# A nanobody against CutA1, substitution by substitution

The surface covered by this nanobody was a mostly helical patch of CutA1, a divalent ion tolerance protein from Actinomycetes, together with the acidic end of the target chain. Charged side chains lay there beside small nonpolar ones.

Target sequence: MCQVSDYVQVSTAAPSRDVAVELAQQAVGRRLAAGAQIVGPVTSVFWHLGEQGVGEEWQVLLYTTLARYPDLEACLHQAHPWTSPQVTAVPVVKGATGYLNWVSRTVDDA

Starting nanobody: EVQLVESGGGVVQPGGSLRLSCVASRIISEDSSMAWYRQTPGNQRDWLATINGDLNRYYADSVKGRFTVSRDNAKNTVYLQMNSLRPEDTALYYCRDGLYDYWGQGTLVTVSS

Computed backbone of the complex, before any changes:
């Protein structure tokens, strides 16, 4: 069974809680995501310019449709203070029908 | 403000092909995702395809393999190549700038035997 989900959970990382809140408010306010949750601080371990680093970040979790994901990605890139921020999506394999319908109505407002 | 104008619609037999164009009145932002939707009477617009600023392409399952979206930034134009058309593809086709939420007026495609 190979079906592409109509819904995605999107995550992006932010350097501070205030930036995470701003990103979430932009995305939800423009109806590019139906809702967002901020998780943090989290410890981030990464490579930068050939050196391994450790820092604090805030994860922003956003829910939207596959149809709106490219628009959400563009919004996050435009608003994000980093040049190449994490913006990734994973498919929602299953979800409660009422919740998923609400996501659709919220972001597919044509 | 940006105006989007679709063209290329018409009448075609099942199995035929059409290429739609969407011309923007100003340079399309490099960040903008440009999308195609269609609408039948009494229904909401259905998303079909999107091409983002990095030229990644996304398709609804209903059109995958038959439709191809592309963009030519030098011409401020987005295209939808539609192959293997079916009667259920009959609709008014719209172009959208999804980042700034601009819509065109639509171009009619009729697929009839």
């Amino acid at each position: 069974m190979c079906q592409v989900s109509d819904y995605v959970q999107v995550s992006t990382a932010a350097p501070s809680r205030d930036v995470a809140v701003e990103l979430a408010q932009q995305a939800v306010g423009r109806r590019l995501a139906a809702g967002a949750q901020i998780v943090g601080p989290v410890t981030s371990v990464f490579w930068h310019l050939g050196e391994q680093g450790v820092g604090e970040e805030w994860q922003v979790l956003l829910y939207t449709t596959l149809a709106r994901y490219p628009d959400l990605e563009a919004c996050l890139h435009q608003a994000h203070p980093w040049t190449s921020p994490q913006v990734t999506a994973v498919p929602v394999v299953k979800g409660a029908t009422g919740y998923l319908n609400w996501v659709s109505r919220t972001v597919d407002d044509a | 403000e940006v105006q989007l104008v679709e063209s290329g619609g018409g009448v075609v037999q099942p199995g035929g092909s059409l290429r739609l164009s969407c011309v923007a009145s100003r340079i399309i932002s490099e960040d903008s995702s440009m999308a195609w939707y269609r609408q039948t009477p009494g229904n909401q617009r259905d998303w079909l395809a999107t091409i983002n600023g990095d030229l990644n392409r996304y398709y609804a399952d209903s059109v995958k393999g038959r439709f191809t979206v592309s963009r030519d930034n030098a011409k401020n134009t987005v295209y939808l190549q539609m192959n293997s058309l079916r009667p259920e593809d009959t609709a008014l086709y719209y172009c959208r700038d999804g980042l700034y939420d601009y819509w065109g007026q639509g171009t009619l495609v009729t697929v009839s035997s």

Residues are numbered sequentially along each chain, not by an antibody scheme. Nothing was measured in the lab: every structure and every outcome was computed.

At the start, the binder's S33 in CDR1 and T50 and Y58 in CDR2 gathered around target P70. In CDR3, R96 and G98 lay by target R68, while L99 and Y100 reached target R30, A74, C75 and Q78. Framework residues R45 and W47 also touched the target. Each mutant was compared with its parent, the best design up to that point. All substitutions were in the binder.

## S33->T

Predicted binding after S33->T was better than that of the parent. The serine had rested against target P70 and D71 and hydrogen-bonded to the P70 backbone. Threonine still touched both, but bonded to D71 instead. Its extra methyl group may have steadied the hydroxyl facing this acidic residue. Elsewhere, binder D54 no longer sat near the like-charged target E73, and binder D61 met target V4. T33 was carried forward.

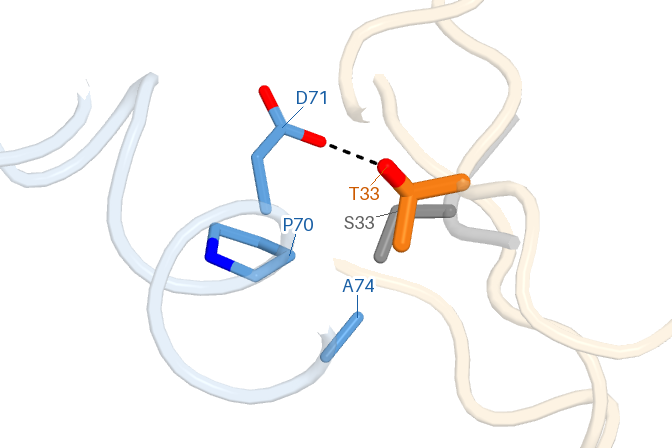
S33->T beside target P70, D71 and A74, with the old side chain gray, the new one orange and target residues blue. Only one of the repeated predictions is pictured each time, with dashes for its possible hydrogen bonds; only those that persist from model to model count as bonds in the text.

## D101->N

D101->N likely favored complex formation, according to the prediction. The CDR3 aspartate had made no steady contact. Asparagine hydrogen-bonded to target R68 and the backbone of target R30, and leaned on target A110. An amide can donate hydrogen bonds as a carboxylate cannot, and losing the negative charge probably eased the approach to the target's acidic tail.

Binder R96 also settled against target R68 and bonded to the backbone of target D108 and A110, while the binder's contacts from W47 to L66 and from D61 to V4 were lost. The new parent held both T33 and N101.

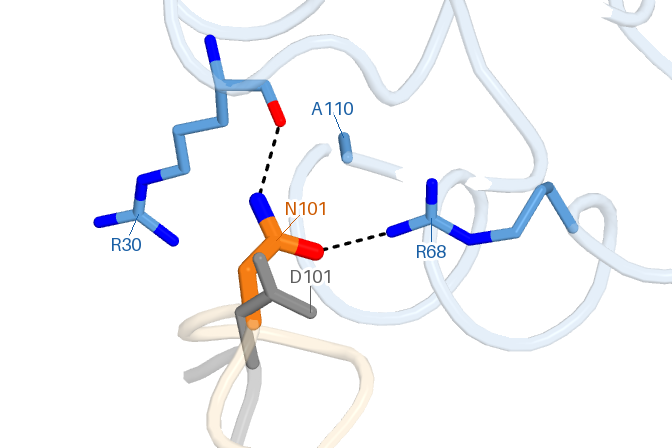
D101->N with target R30, R68 and A110.

## R96->S/G98->F/L99->I

Given R96->S/G98->F/L99->I, the model expected greatly diminished binding, and it found no reliable placement for the nanobody. In the parent's CDR3, R96 had held the target's tail, the G98 backbone had bonded to target R68, and L99 had covered target A74 and C75. Serine was probably too short to replace the arginine, and phenylalanine may have crowded R68, but this mutant could not separate the effects. It was discarded.

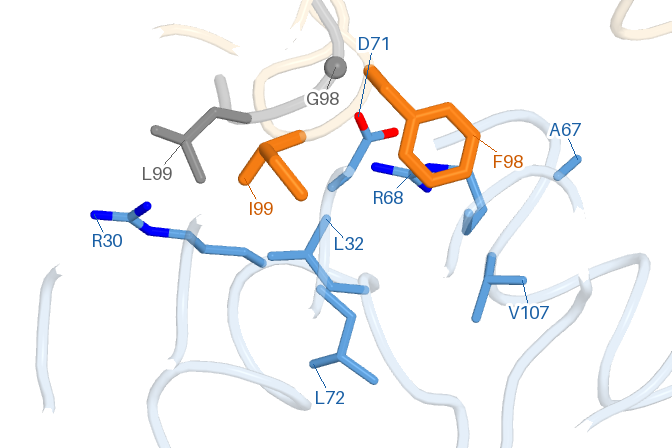
L99->I and G98->F laid onto the parent's pose, near target R30, L32, R68 and D71.

## R96->M/L99->D/N101->F

R96->M/L99->D/N101->F was predicted to be a large regression from the parent, with no dependable pose. Methionine and phenylalanine lacked the polar groups with which binder R96 and N101 had bonded to the target. Aspartate brought a charge to where leucine had met the nonpolar target A74 and C75, close to the acidic D71. Any of these could have contributed, and none was kept.

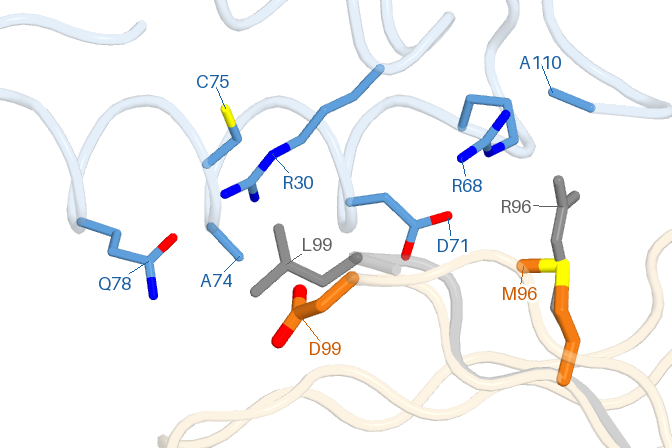
L99->D and R96->M laid onto the parent's pose, near target R68, D71, A74, C75 and A110.

## Y58->K

In the presence of Y58->K, modelled binding appeared greatly diminished, and the complex could not be placed with confidence. The CDR2 tyrosine had lain against target P70. Aromatic rings make good partners for proline, and a flexible, charged lysine probably could not offer the same flat face, even with the acidic target E73 nearby. Y58 stayed.

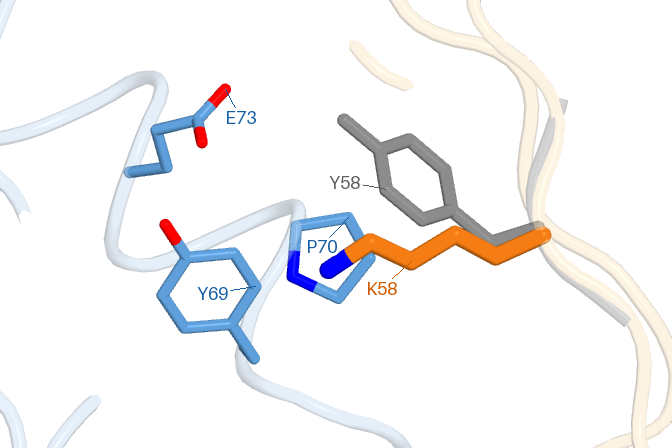
Y58->K laid onto the parent's pose, with target Y69, P70 and E73.

## T33->A/R96->H/G98->E

Predicted binding after T33->A/R96->H/G98->E was far worse than the parent's, and no clear arrangement emerged. Alanine lacked the hydroxyl that had bonded to target D71, and histidine lacked arginine's reach toward target D108 and A110. Glutamate added bulk and charge where glycine had bonded to target R68. The blame could not be divided, and the parent was retained.

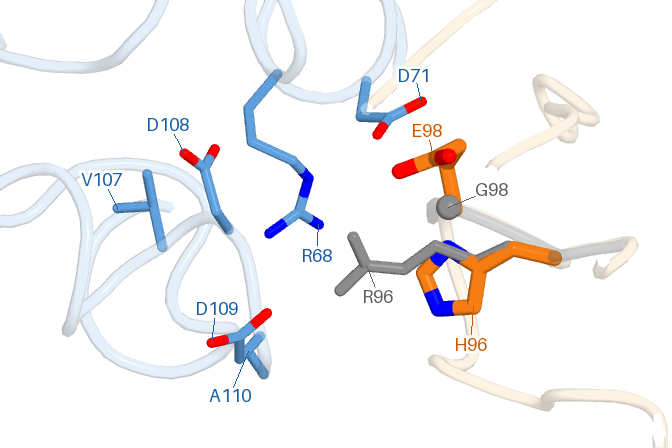
R96->H and G98->E laid onto the parent's pose, near target R68, D71, D108 and A110.

## L99->W

The calculation indicated that L99->W likely disfavored complex formation. Tryptophan kept the leucine's contacts with target A74 and C75, reached Q78 and hydrogen-bonded to the D71 backbone. Those added contacts did not explain the decline, although the large ring may have fitted awkwardly against the helix. Touching more of the target was no guarantee of a better design, and L99 remained.

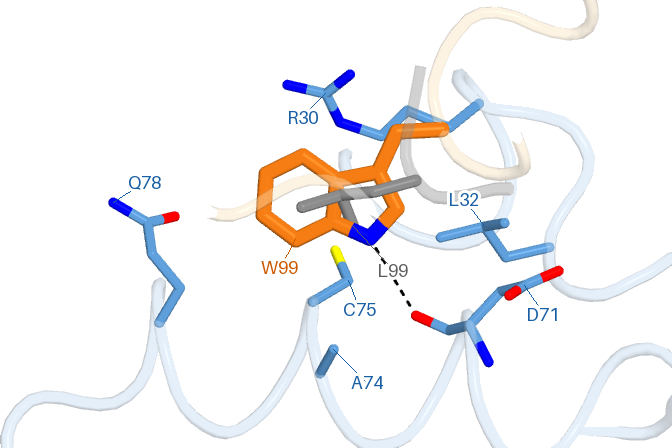
L99->W among target R30, L32, D71, A74, C75 and Q78.

## Y58->R/G98->A/L99->F

For Y58->R/G98->A/L99->F, the model expected much weaker binding and settled on no convincing pose. Arginine removed the ring from target P70, alanine added a methyl group beside target R68, and phenylalanine enlarged the side chain over target A74 and C75. The first and last resembled the unfavorable lysine and tryptophan substitutions, so the alanine could not be judged here. The mutant was dropped.

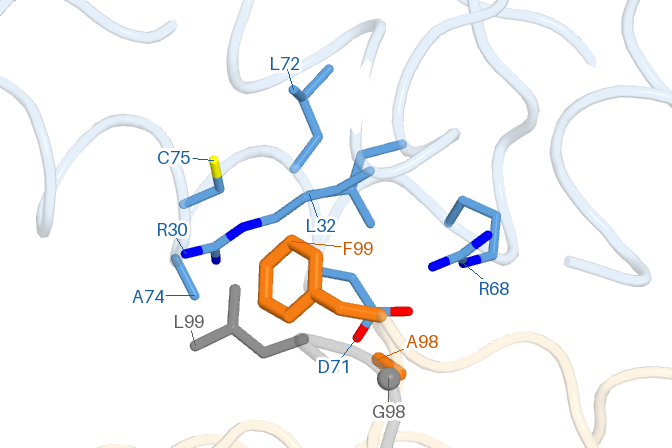
L99->F and G98->A laid onto the parent's pose, near target R68, D71, A74 and C75.

## G98->S

G98->S marked a steep predicted regression, leaving the nanobody without a well-defined position. Glycine had bonded to target R68 through its backbone, which serine could in principle have done too. The likely inference was that this spot had no room for a side chain, or that the loop needed a backbone shape accessible mainly to glycine. Either reading also fitted the earlier mutants carrying phenylalanine, glutamate or alanine here. G98 was kept.

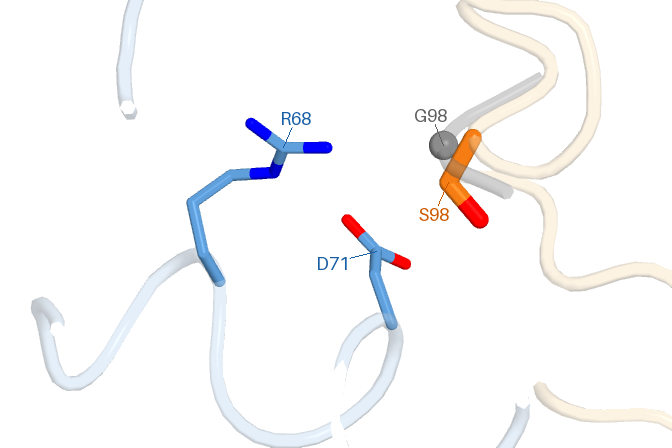
G98->S laid onto the parent's pose, with target R68 and D71.

## N101->F

With N101->F, computed binding appeared sharply reduced, and no trustworthy complex formed. Phenylalanine could not reproduce the asparagine's hydrogen bonds to target R68 and the R30 backbone, and it was probably too bulky for the polar space beside target A110. This substitution alone could therefore have accounted for the result of the earlier triple mutant containing it. N101 stayed.

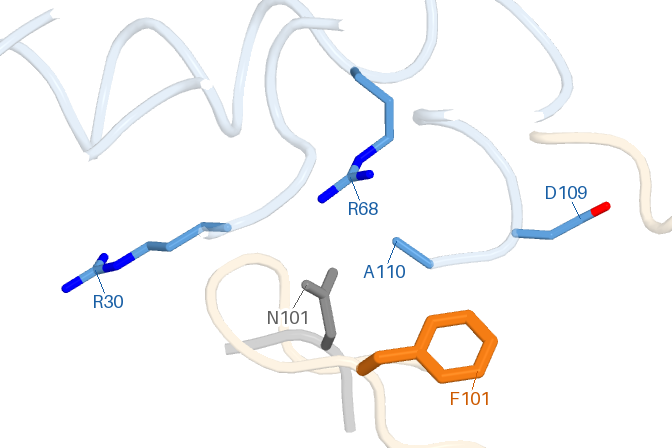
N101->F laid onto the parent's pose, with target R30, R68, D109 and A110.

## T33->N/G98->Y/N101->D

Binding after T33->N/G98->Y/N101->D was predicted to be far poorer than the parent's, with the docking left uncertain. Asparagine changed the shape of the group facing target D71, tyrosine put a ring at the glycine beside target R68, and aspartate undid the favorable change near target R30. With such plausible causes in CDR3, little could be learned about position 33. None was carried forward.

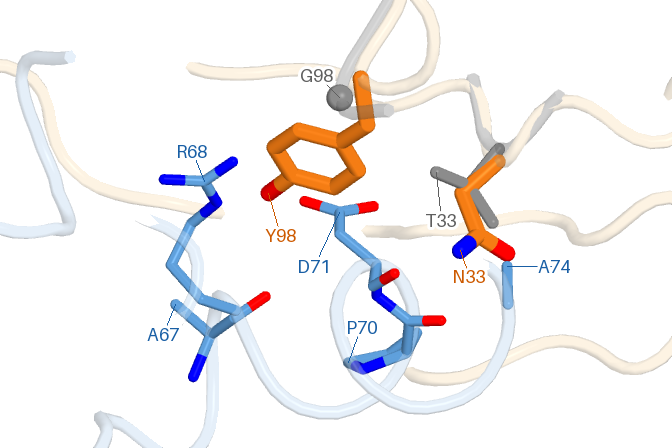
T33->N and G98->Y laid onto the parent's pose, near target R68, P70 and D71.

## L99->I

L99->I likely left complex formation unaffected, as modelled. Isoleucine kept the leucine's contact with target C75 and exchanged A74 for D71, while binder D31 came to rest against target Q78. The site seemed to accept an aliphatic side chain of the same size with different branching. This also pointed to the other substitutions as the trouble in R96->S/G98->F/L99->I. With no gain, the parent kept L99.

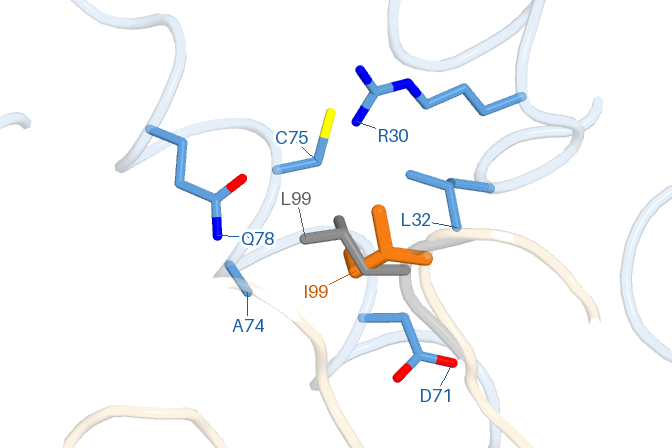
L99->I among target R30, L32, D71, A74, C75 and Q78.

## Y58->G/G98->E/N101->T

Given Y58->G/G98->E/N101->T, the model expected a severe loss of binding and could not orient the nanobody reliably. The mutant removed the ring on target P70, placed a side chain next to target R68, and replaced the amide that had reached the target's R30 backbone with a shorter group. All three positions had already proved sensitive individually, so no single cause could be assigned. It was set aside.

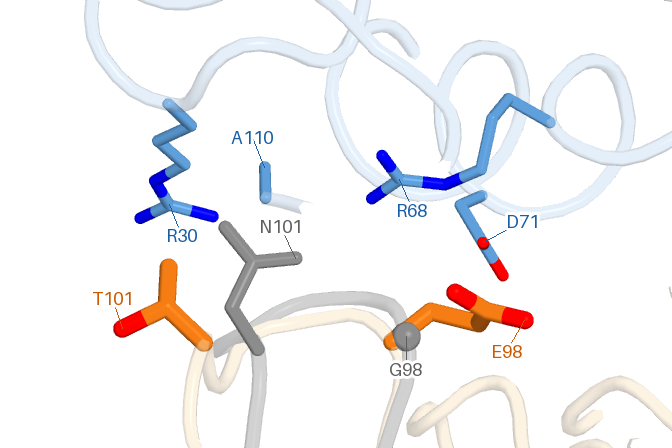
N101->T and G98->E laid onto the parent's pose, with target R30, R68, D71 and A110.

## Y100->F

Y100->F was a predicted step back from the parent. This CDR3 tyrosine had only grazed target R30 and Q78, and phenylalanine grazed R30 alone. Binder L99 lost its contact with target A74, while binder D31 gained contact and a backbone hydrogen bond with Q78. The hydroxyl may have helped position the loop at this polar edge, but such faint contacts gave no firm explanation. Y100 was retained.

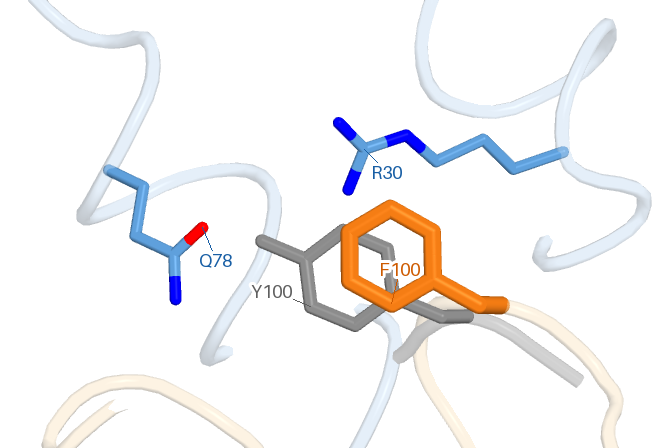
Y100->F with target R30 and Q78.

## R57->T/Y58->F/L99->V

In the presence of R57->T/Y58->F/L99->V, predicted binding appeared enhanced. Position 57 in CDR2 made no steady contact before or after. Phenylalanine kept the ring against target P70 and also touched Y69, suggesting that the tyrosine hydroxyl was dispensable. The smaller valine left target A74 and C75 and lay against D71. In the framework, binder R45 gained a salt bridge with target D109.

None of these substitutions was tested alone, so the credit belonged to the set. All three joined T33 and N101 in the new parent.

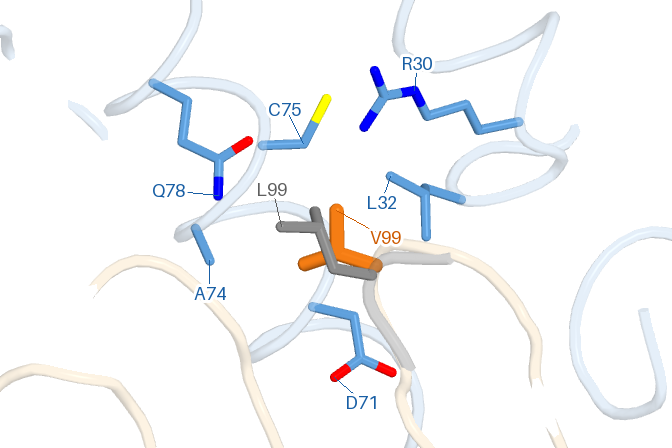
L99->V among target R30, L32, D71, A74, C75 and Q78.

## N101->D

Computed binding after N101->D was far worse than that of the parent. Aspartate lost the hydrogen bonds to target R30 and R68 and only brushed A110. Binder R96 lost its contact with target R68 and its bond to the D108 backbone, and the salt bridge from binder R45 to target D109 disappeared. A new hydrogen bond from binder D31 to target Q78 did not compensate.

Because the two side chains are nearly the same size, this reversal suggested that the neutral, hydrogen-donating amide supported a wider network around the target's tail. N101 was kept.

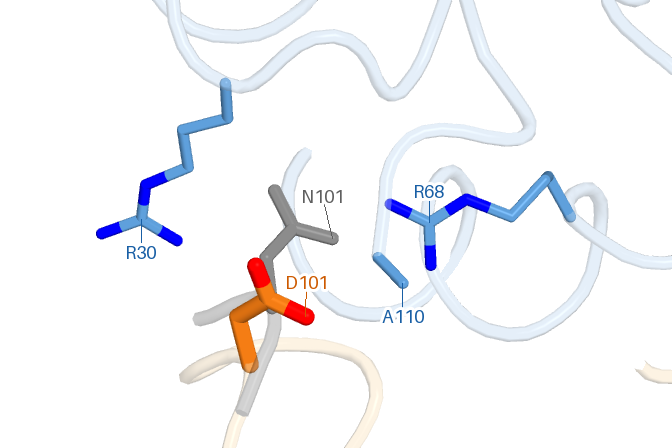
N101->D with target R30, R68 and A110.

## D31->T/T33->H/F58->S

By prediction, D31->T/T33->H/F58->S strongly disfavored complex formation, and no credible pose was obtained. In CDR1, threonine replaced the aspartate touching target Q78, and a bulky histidine replaced the threonine bonded to target D71. Serine removed the ring against target Y69 and P70. That loss echoed Y58->K, but the CDR1 changes could also have mattered. The parent stood.

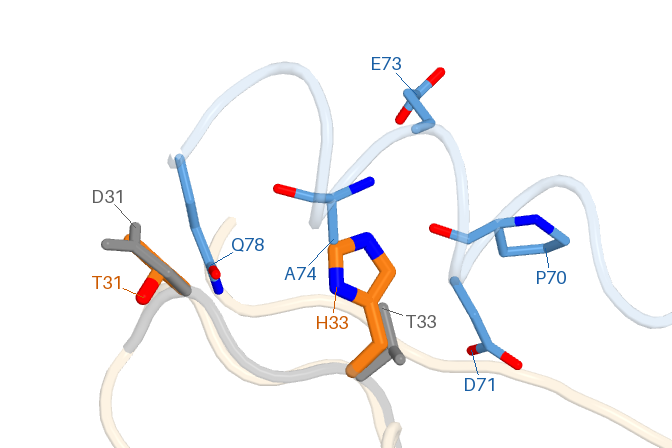
T33->H and D31->T laid onto the parent's pose, near target P70, D71, A74 and Q78.

## L55->G

Given L55->G, the model expected essentially unaltered binding. Neither leucine nor glycine made steady contact with the target from this CDR2 position, which probably explained why removing a whole side chain mattered so little. The substitution was not adopted.

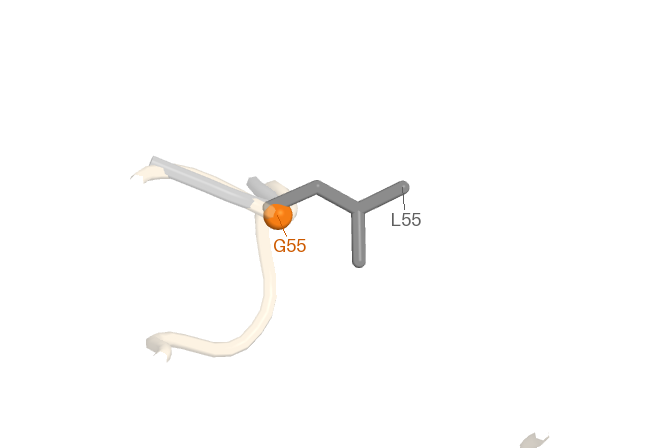
L55->G, with no target residue close enough to be drawn.

## The best design and what the target favored

The best design overall carried S33->T/R57->T/Y58->F/L99->V/D101->N. Its predicted binding was far better than that of the starting nanobody, and its interface was modelled with confidence.

Best design: EVQLVESGGGVVQPGGSLRLSCVASRIISEDSTMAWYRQTPGNQRDWLATINGDLNTFYADSVKGRFTVSRDNAKNTVYLQMNSLRPEDTALYYCRDGVYNYWGQGTLVTVSS

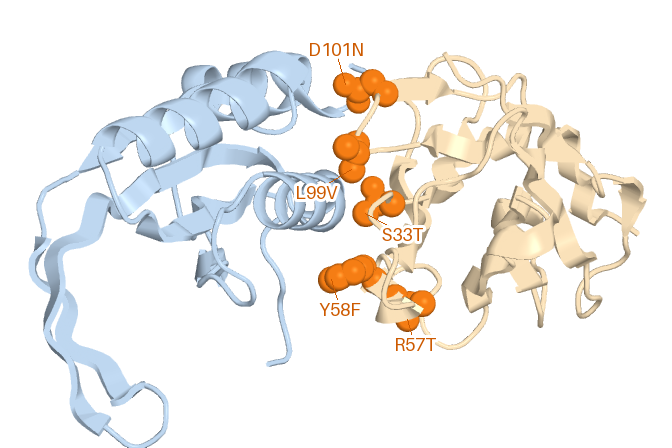
The whole final complex, with the target pale blue, the binder pale orange and the side chains that differ from the start as orange spheres.

The predictions favored a close polar fit around target R30, R68 and the acidic tail. On the binder, that meant glycine at 98, bonding through its backbone to R68, and asparagine at 101, bonding to R68 and the R30 backbone. Binder R96 reached the backbone of target D108 and A110 despite lying near the like-charged R68. It seemed worth keeping, although it was never changed alone. From the framework, R45 paired with target D109, W103 bonded to the A110 backbone, and W47 rested on A67.

Along the target's helical face, the predictions favored an aromatic ring at binder position 58 against Y69 and P70, with T50 alongside, and threonine at 33 to bond with D71. Position 99 accepted a modest aliphatic side chain, whether leucine, isoleucine or, in combination, valine. Tyrosine was preferred to phenylalanine at 100, near target R30. The changes to avoid, on these predictions, were any side chain at 98, aspartate or phenylalanine at 101, loss of the ring at 58, and a bulky aromatic at 99.